Student: The target is the polymerase beta nucleotidyltransferase domain-containing protein from Clostridia, with this sequence: MVNKLRELGAQKIILFGSYARGRADVFTDLDIIVILETGLPFVERTGYVYRELAPRVPSDILVYTPEEWQRMQDRPFIRQALAEGKILYEKSTR

The starting minibinder is: SFSLADVVLAIIKIFVRHGISPEEMREFLRDLLDMRDDKDIDRIVDLVEEARKGKGSRDWRRDKAARKAREILEKWLKERLRRQ

Predicted complex (target, then binder):
């Protein structure tokens, strides 16, 4: 999963929700935030990522562009996701 | 396959299950999805909050309010795609 998202150009990948809190069971979806540079609008880029990733387990994937991510980082939802979540990948800034 | 209805389901699932505030939901709908109809935005937000109060957080796929929210959003996204 992470390697495929990196191949698609993901700049950051964050696990959040029940898996990040250690409350997962066999019916729990993976909740993932992906930061990806793309010109596609939200619906189209979501479909693109799901088709390319073809996740083997139930997954909820939010795809933000870097610009959207920059605007939204101080929102309560994003702050909570970062606070309880795990950064699975982050591209180095030079 | 992954359809428009699946995208709509994923959005409403996250709204219902992950505690996104009304203000954040409106911002998501307006800014990320480019919705322009404030009546539809307000209806979706109200329906999500209704679903959260009931059993919607556990059985969100079958919840009536969550289903109605999905219907409104899907109708809007279909209409937008037809204009392209």
């Amino acid at each position: 999963m992470v390697n495929k998202l990196r191949e698609l150009g993901a700049q950051k990948i964050i696990l959040f929700g029940s898996y990040a809190r250690g409350r997962a069971d066999v019916f729990t979806d993976l909740d993932i935030i992906v930061i990806l540079e793309t010109g596609l609008p939200f619906v189209e880029r979501t479909g693109y990522v799901y088709r390319e990733l073809a996740p083997r387990v139930p997954s909820d994937i939010l795809v933000y562009t870097p610009e959207e991510w920059q605007r939204m980082q101080d929102r309560p939802f994003i702050r909570q996701a970062l606070a309880e979540g795990k950064i699975l990948y982050e591209k180095s800034t030079r | 396959s992954f359809s428009l209805a699946d995208v709509v389901l994923a959005i409403i699932k996250i709204f219902v299950r992950h505690g996104i505030s009304p203000e954040e939901m409106r911002e998501f709908l307006r800014d990320l999805l480019d919705m322009r109809d404030d009546k539809d935005i307000d209806r979706i937000v109200d329906l999500v909050e209704e679903a959260r109060k009931g059993k919607g957080s556990r059985d969100w796929r079958r919840d009536k309010a969550a289903r109605k929210a999905r219907e409104i959003l899907e109708k809007w996204l279909k209409e937008r795609l037809r204009r392209q």

All structures and outcomes discussed here are computed predictions, unverified by experiment.

True or false: with Phe2Val/Leu33Val, the binder is predicted to bind less well than the starting design.

Tutor: False; it is predicted to bind about as well. The binder's Phe2, in a loop, lies against the target's Gly47 and Tyr50, while valine keeps Gly47 and trades Tyr50 for Arg51. At binder position 33, leucine and valine both touch the target's Phe42. The starting design remains the reference, the best design so far, from which each mutant is made and against which it is judged.

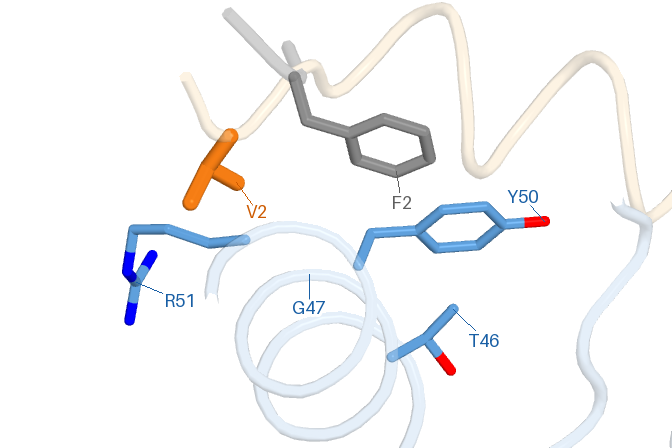
Phe2Val is shown near the target's Gly47, Tyr50 and Arg51, with the old side chain gray, the new one orange and target residues blue. Throughout, dashed lines are the polar contacts of just the one model drawn; a bond that most other predictions lack is treated as absent in the text.

Student: What happens to binding when the binder carries Ala10Leu?

Tutor: Predicted binding improves greatly. Ala10, in the binder's first helix, has no lasting contact with the target, whereas leucine reaches the target's Asp60. The longer side chain probably fills space that alanine leaves empty, which seems to outweigh a lost contact between the binder's Leu32 and the target's Glu68. This mutant becomes the reference.

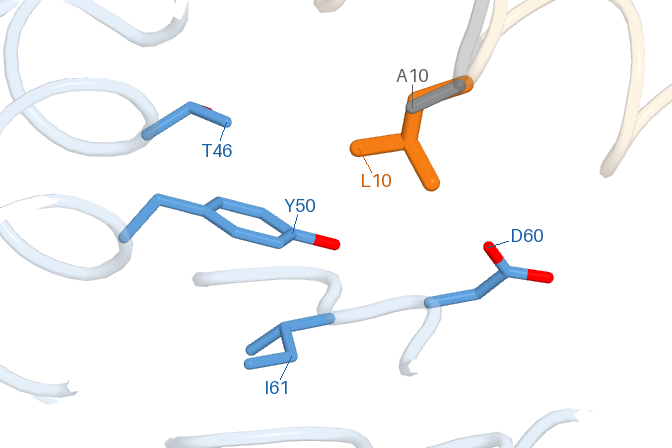
Ala10Leu is shown with the target's Thr46, Tyr50, Asp60 and Ile61.

Student: What is the expected outcome of Ile20Met/Asp31Glu?

Tutor: Binding is expected to improve. At binder position 20, in a loop, methionine rests on the target's Phe77 as isoleucine does. In the second helix, the binder's Asp31 has no steady partner, but glutamate, one carbon longer, forms a salt bridge with the target's Arg71 and touches Met72. The binder's Glu27, Phe28 and Leu32 also gain contacts. The extra reach is a plausible cause, though neither replacement can take the credit alone. Both enter the reference.

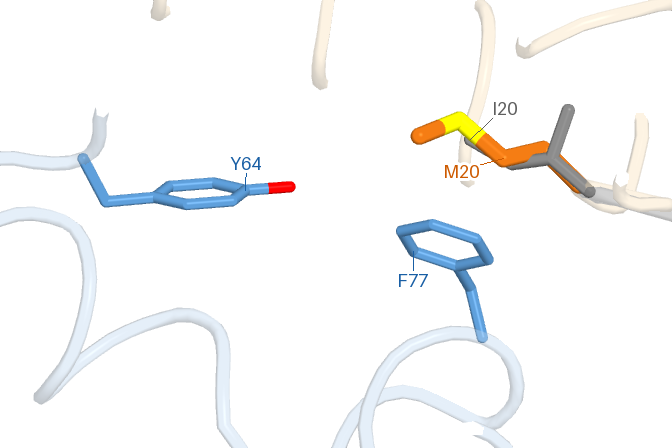
Ile20Met is shown with the target's Tyr64 and Phe77.

Student: Tell me whether Glu27Arg/Gln84Val gains or loses affinity.

Tutor: It loses predicted affinity, so the reference stands. The binder's Glu27, in the second helix, forms a salt bridge with the target's Arg75, and arginine instead puts two positive charges together. Val84 gives up a glancing contact with the target's Glu44. Repulsion may explain the loss, despite new salt bridges elsewhere, but the binder's Phe2 and Val7 also lose some packing.

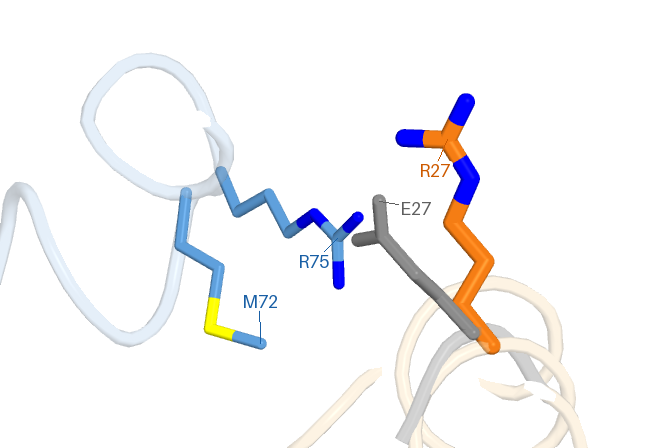
Glu27Arg is shown with the target's Met72 and Arg75.

Student: Choose one label for Glu24Val: beneficial, detrimental, or neutral.

Tutor: Detrimental, by prediction. The binder's Glu24, in the second helix, lies against the target's Arg75, Pro76 and Phe77 and hydrogen-bonds to the Phe77 backbone. Valine still touches Pro76 and Phe77, but it misses Arg75 and its side chain cannot form that bond, which probably accounts for the loss. The reference is unchanged.

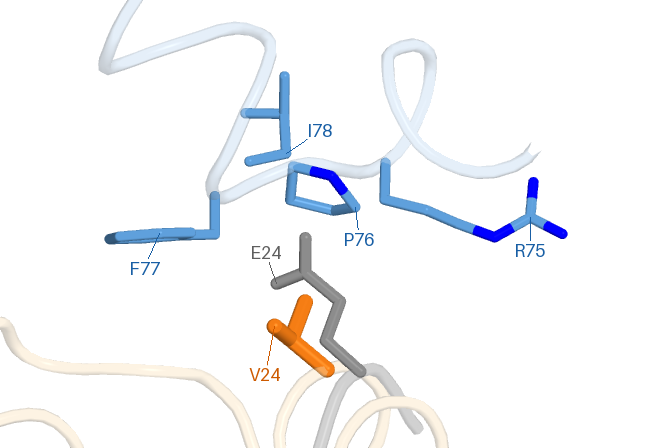
Glu24Val is shown with the target's Arg75, Pro76 and Phe77.

Student: True or false: with Glu24Tyr, the binder is no longer expected to bind as well as the reference.

Tutor: True, predicted binding is weaker, and the mutant is set aside. Tyrosine hydrogen-bonds to the target's Tyr64 and touches Met72, Arg75, Phe77 and Ile78. Like valine, however, it lacks the negative charge and the bond to the Phe77 backbone, suggesting that these matter more here than broader contact.

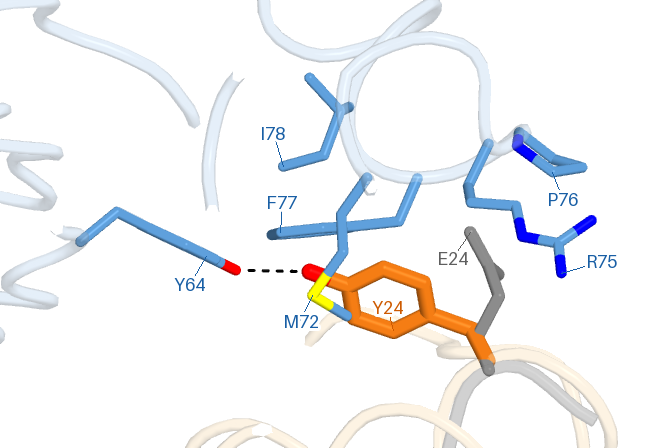
Glu24Tyr is shown with the target's Tyr64, Met72, Arg75, Phe77 and Ile78.

Student: What happens to binding with Leu10Ile/Lys13Arg?

Tutor: It is predicted to deteriorate. In the binder's first helix, Ile10 keeps leucine's contact with the target's Asp60 and adds Tyr50. The binder's Lys13 forms salt bridges with the target's Asp29 and Asp60, while Arg13 holds only Asp60, leaving Asp29 to the binder's Arg17. Either the altered pairing or isoleucine's branching near the backbone, less favorable in a helix, could be responsible. Neither replacement is kept.

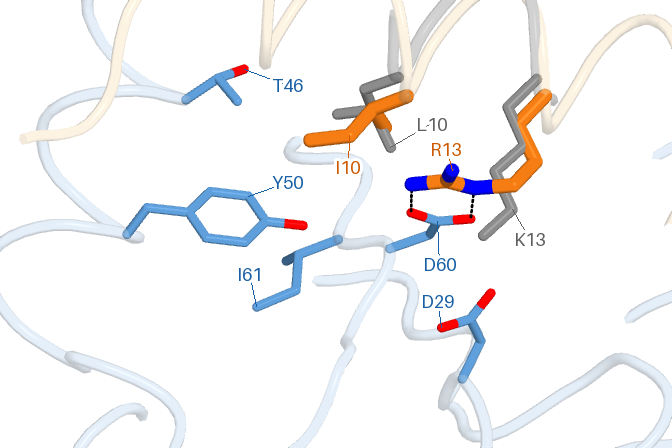
Leu10Ile/Lys13Arg is shown with the target's Asp29, Tyr50 and Asp60.

Student: What outcome is expected for Leu10Ile/Glu27Ile?

Tutor: Diminished binding is expected, so the reference stays. Ile10 again touches the target's Tyr50 and Asp60. Ile27 retains contact with the target's Met72 and Arg75 but loses the salt bridge. Both mutants with Ile10 fare worse, which hints that leucine fits better, although each carries a second replacement.

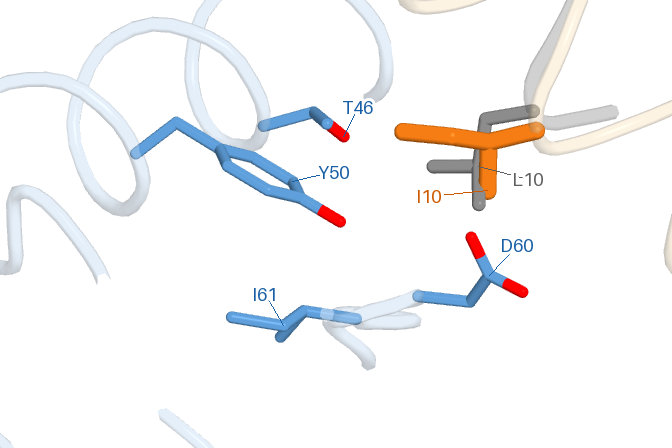
Leu10Ile is shown with the target's Thr46, Tyr50, Asp60 and Ile61.

Student: Does Val7Lys gain or lose affinity?

Tutor: It loses a great deal of predicted affinity and is dropped. Val7, in the binder's first helix, nestles against the target's Phe42, Val43 and Thr46, a largely nonpolar patch. Lysine keeps only Val43, adding a hydrogen bond to its backbone and a salt bridge to the target's Glu44. These polar gains apparently cannot repay the lost hydrophobic packing.

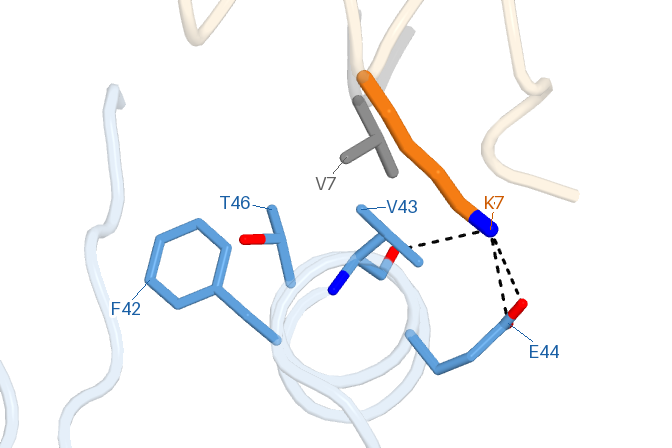
Val7Lys is shown with the target's Phe42, Val43, Glu44 and Thr46.

Student: Is His18Met/Leu32Phe beneficial, detrimental, or neutral?

Tutor: Detrimental to modelled binding. The binder's His18, in a loop, touches the target's Phe16 and hydrogen-bonds to the target's Asp31. Methionine touches both and adds Phe77, but loses the bond. In the second helix, Phe32 meets the same target residues as leucine, while the binder's Phe2 and Val7 lose some packing. The missing bond or the added bulk could be at fault, and neither replacement is retained.

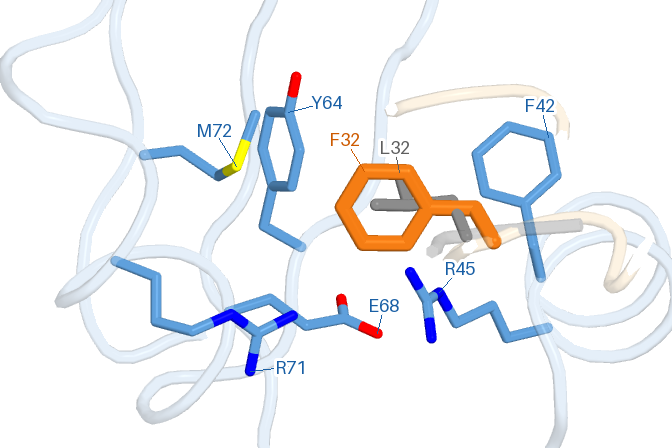
Leu32Phe is shown with the target's Phe42, Tyr64, Glu68 and Met72.

Student: What happens when the binder carries Glu24Asp/Glu27Ala?

Tutor: Predicted binding improves. Asp24 preserves the hydrogen bond to the target's Phe77 backbone and gains a salt bridge with Arg75. Ala27 gives up its own bridge to that arginine but still touches it, and the binder's Glu23 gains a backbone hydrogen bond to it. The shorter acid seems to take over the pairing from position 27, though the two effects cannot be separated. This mutant becomes the reference.

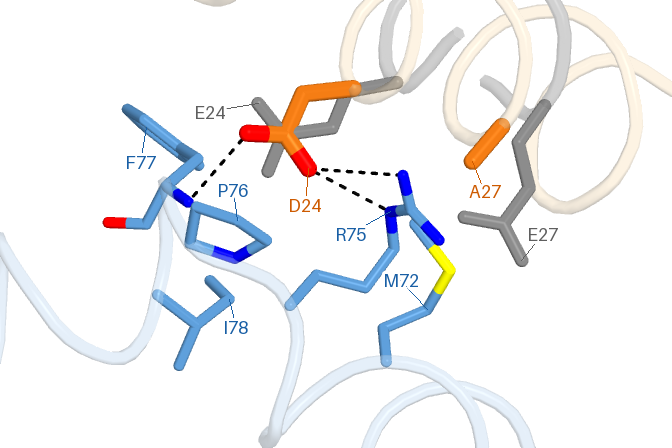
Glu24Asp/Glu27Ala is shown with the target's Met72, Arg75, Pro76 and Phe77.

Student: What is the expected outcome of Arg17Lys?

Tutor: Essentially unchanged binding is expected, and the reference keeps arginine. Arg17, in the binder's first helix, has no persistent target contact, whereas lysine forms salt bridges with the target's Asp31 and Asp60. The cost of stripping water from these charges may cancel their attraction.

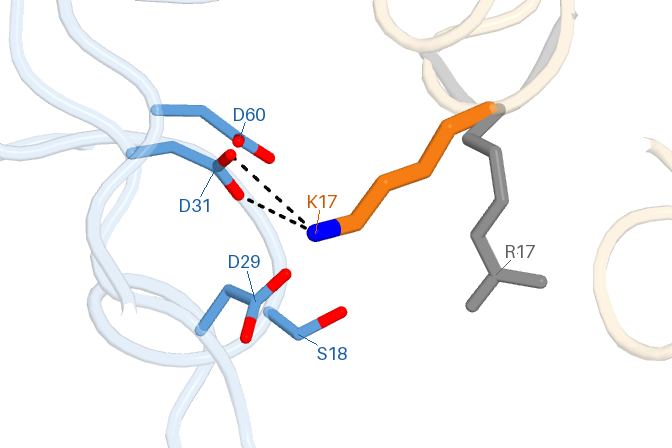
Arg17Lys is shown with the target's Asp29, Asp31 and Asp60.

Student: Tell me whether Glu23Asp/Leu32Val gains or loses affinity.

Tutor: Neither; computed affinity is about the same, and the reference holds. Asp23 keeps the backbone hydrogen bond with the target's Arg75. Val32, though smaller, meets the target's Phe42, Tyr64, Glu68 and Met72, just as leucine does. The binder's Phe28 and Glu31 add contacts with the target's Tyr64 and Arg71, respectively, without evident benefit.

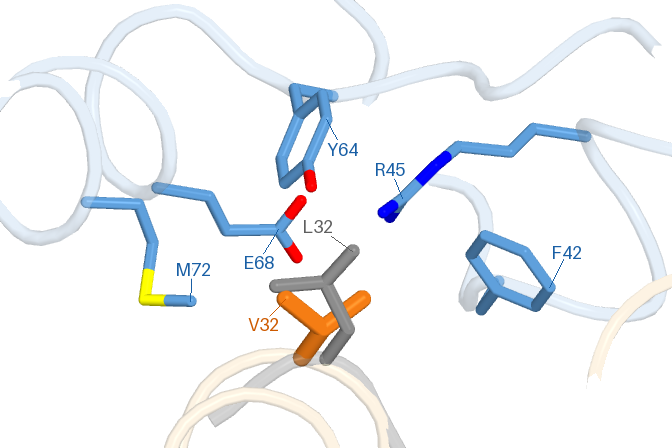
Leu32Val is shown with the target's Phe42, Tyr64, Glu68 and Met72.

Student: Which label suits Arg17Lys/Glu74Gln: beneficial, detrimental, or neutral?

Tutor: Neutral, in the prediction. Here Lys17 pairs only with the target's Asp31, and position 74, in the binder's fifth helix, makes no stable target contact with either side chain. Again a new salt bridge brings no clear advantage, and the reference stays.

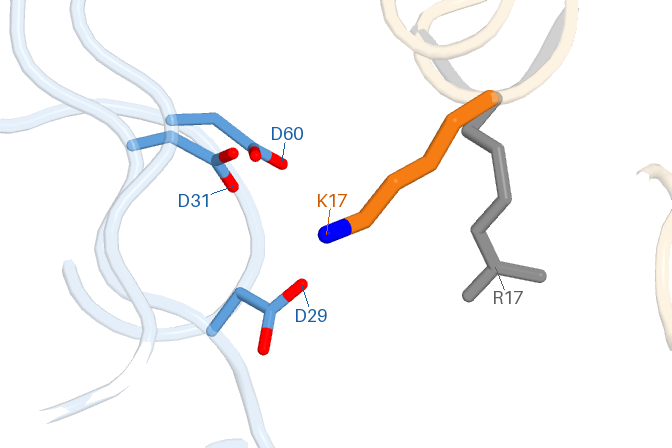
Arg17Lys is shown beside the target's Asp29, Asp31 and Asp60.

Student: True or false: Phe2Met/Leu32Val is predicted to bind less well than the reference.

Tutor: False; predicted binding is about level. The binder's Phe2 touches the target's Thr46, Gly47 and Tyr50, while methionine keeps only Tyr50. Val32 again preserves leucine's partners. Both positions seem to tolerate some nonpolar alternatives, but neither replacement is adopted.

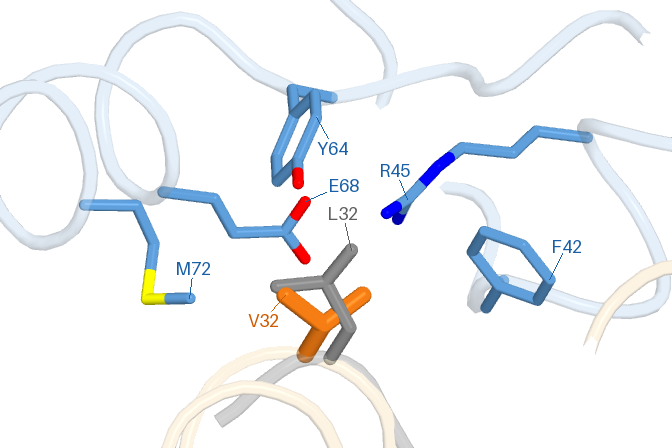
Leu32Val is shown among the target's Phe42, Arg45, Tyr64, Glu68 and Met72.

Student: What happens to binding with Leu32Glu/Leu81Arg?

Tutor: It is predicted to weaken, so the reference remains. Glu32 forms salt bridges with the target's Arg71 and Arg75, but leaves Phe42 and sits near the negatively charged Glu68. The binder's Glu23 and Asp24 also lose their bonds to Arg75. In the fifth helix, Leu81 grazes the target's Val43 and Glu44, and arginine only Glu44. A charge in place of nonpolar packing at position 32 is the likelier cause, though it is not isolated.

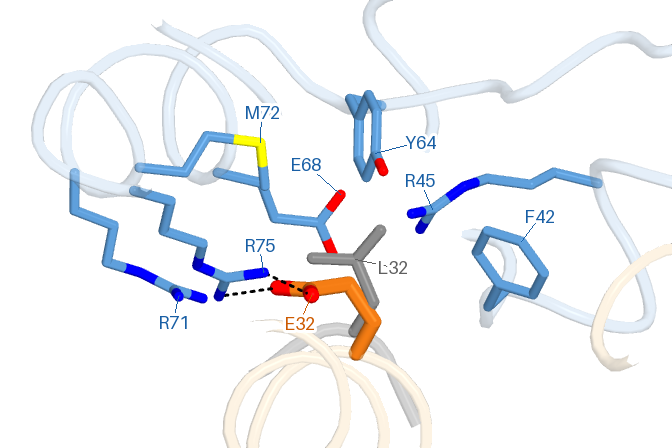
Leu32Glu is shown with the target's Phe42, Glu68, Arg71 and Arg75.

Student: What outcome is expected for Leu4Thr?

Tutor: Binding is expected to stay much the same. Leu4, in the binder's first helix, rests on the target's Val43, which threonine only brushes. That contact probably contributes little, and the reference keeps leucine.

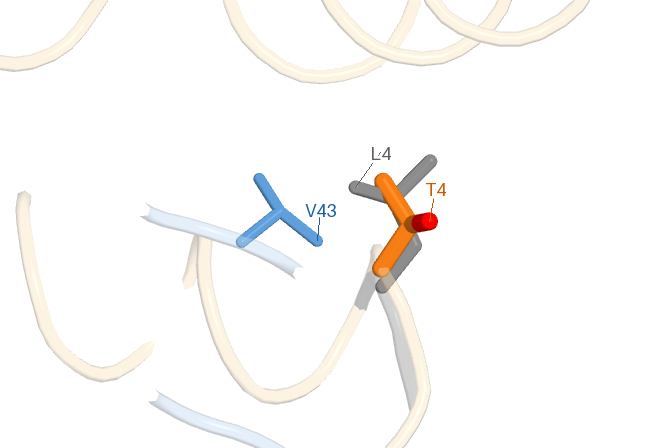
Leu4Thr is shown with the target's Val43.

Student: Which design is best overall?

Tutor: The one carrying Ala10Leu/Ile20Met/Glu24Asp/Glu27Ala/Asp31Glu. It is predicted to bind far better than the starting design, and its interface is modelled with confidence. Its sequence is: SFSLADVVLLIIKIFVRHGMSPEDMRAFLRELLDMRDDKDIDRIVDLVEEARKGKGSRDWRRDKAARKAREILEKWLKERLRRQ

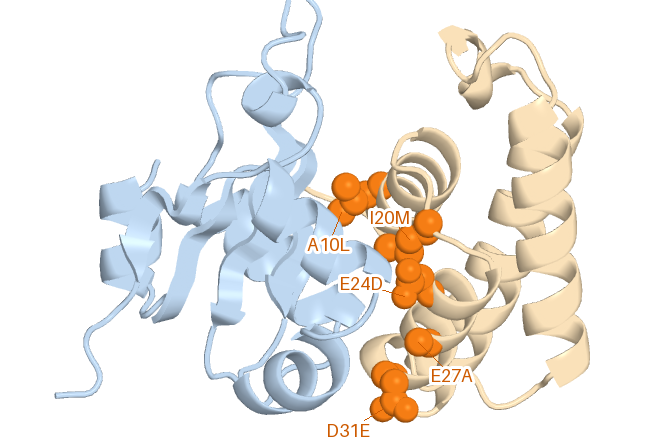
The final complex is shown with the target pale blue, the binder pale orange and the side chains that differ from the start as orange spheres.

Student: What does this target want from a binder?

Tutor: The predictions favor a nonpolar center, with the binder's Val7, Ile11, Phe28, Leu32 and Leu33 around the target's Phe42, and Ile14 against the target's Leu62. Leucine at binder position 10, reaching the target's Asp60, gives the clearest single gain.

Around that center, they favor well-placed polar partners. The binder's Lys13 pairs with the target's Asp29 and Asp60, and its His18 hydrogen-bonds to the target's Asp31. An acid at binder position 24 engages the target's Arg75 and Phe77 backbone, best as aspartate alongside Ala27. The binder's Glu31, introduced with Met20, reaches the target's Arg71.

Binder positions 2, 4, 17, 23 and 33 appear tolerant of the replacements tried, as does 32 of valine. The predictions argue against lysine at 7 and uncharged replacements at 24 and, less certainly, against isoleucine at 10, arginine at 27 and glutamate at 32. Above all, they favor keeping the packing around the target's Phe42 over trading it for extra salt bridges.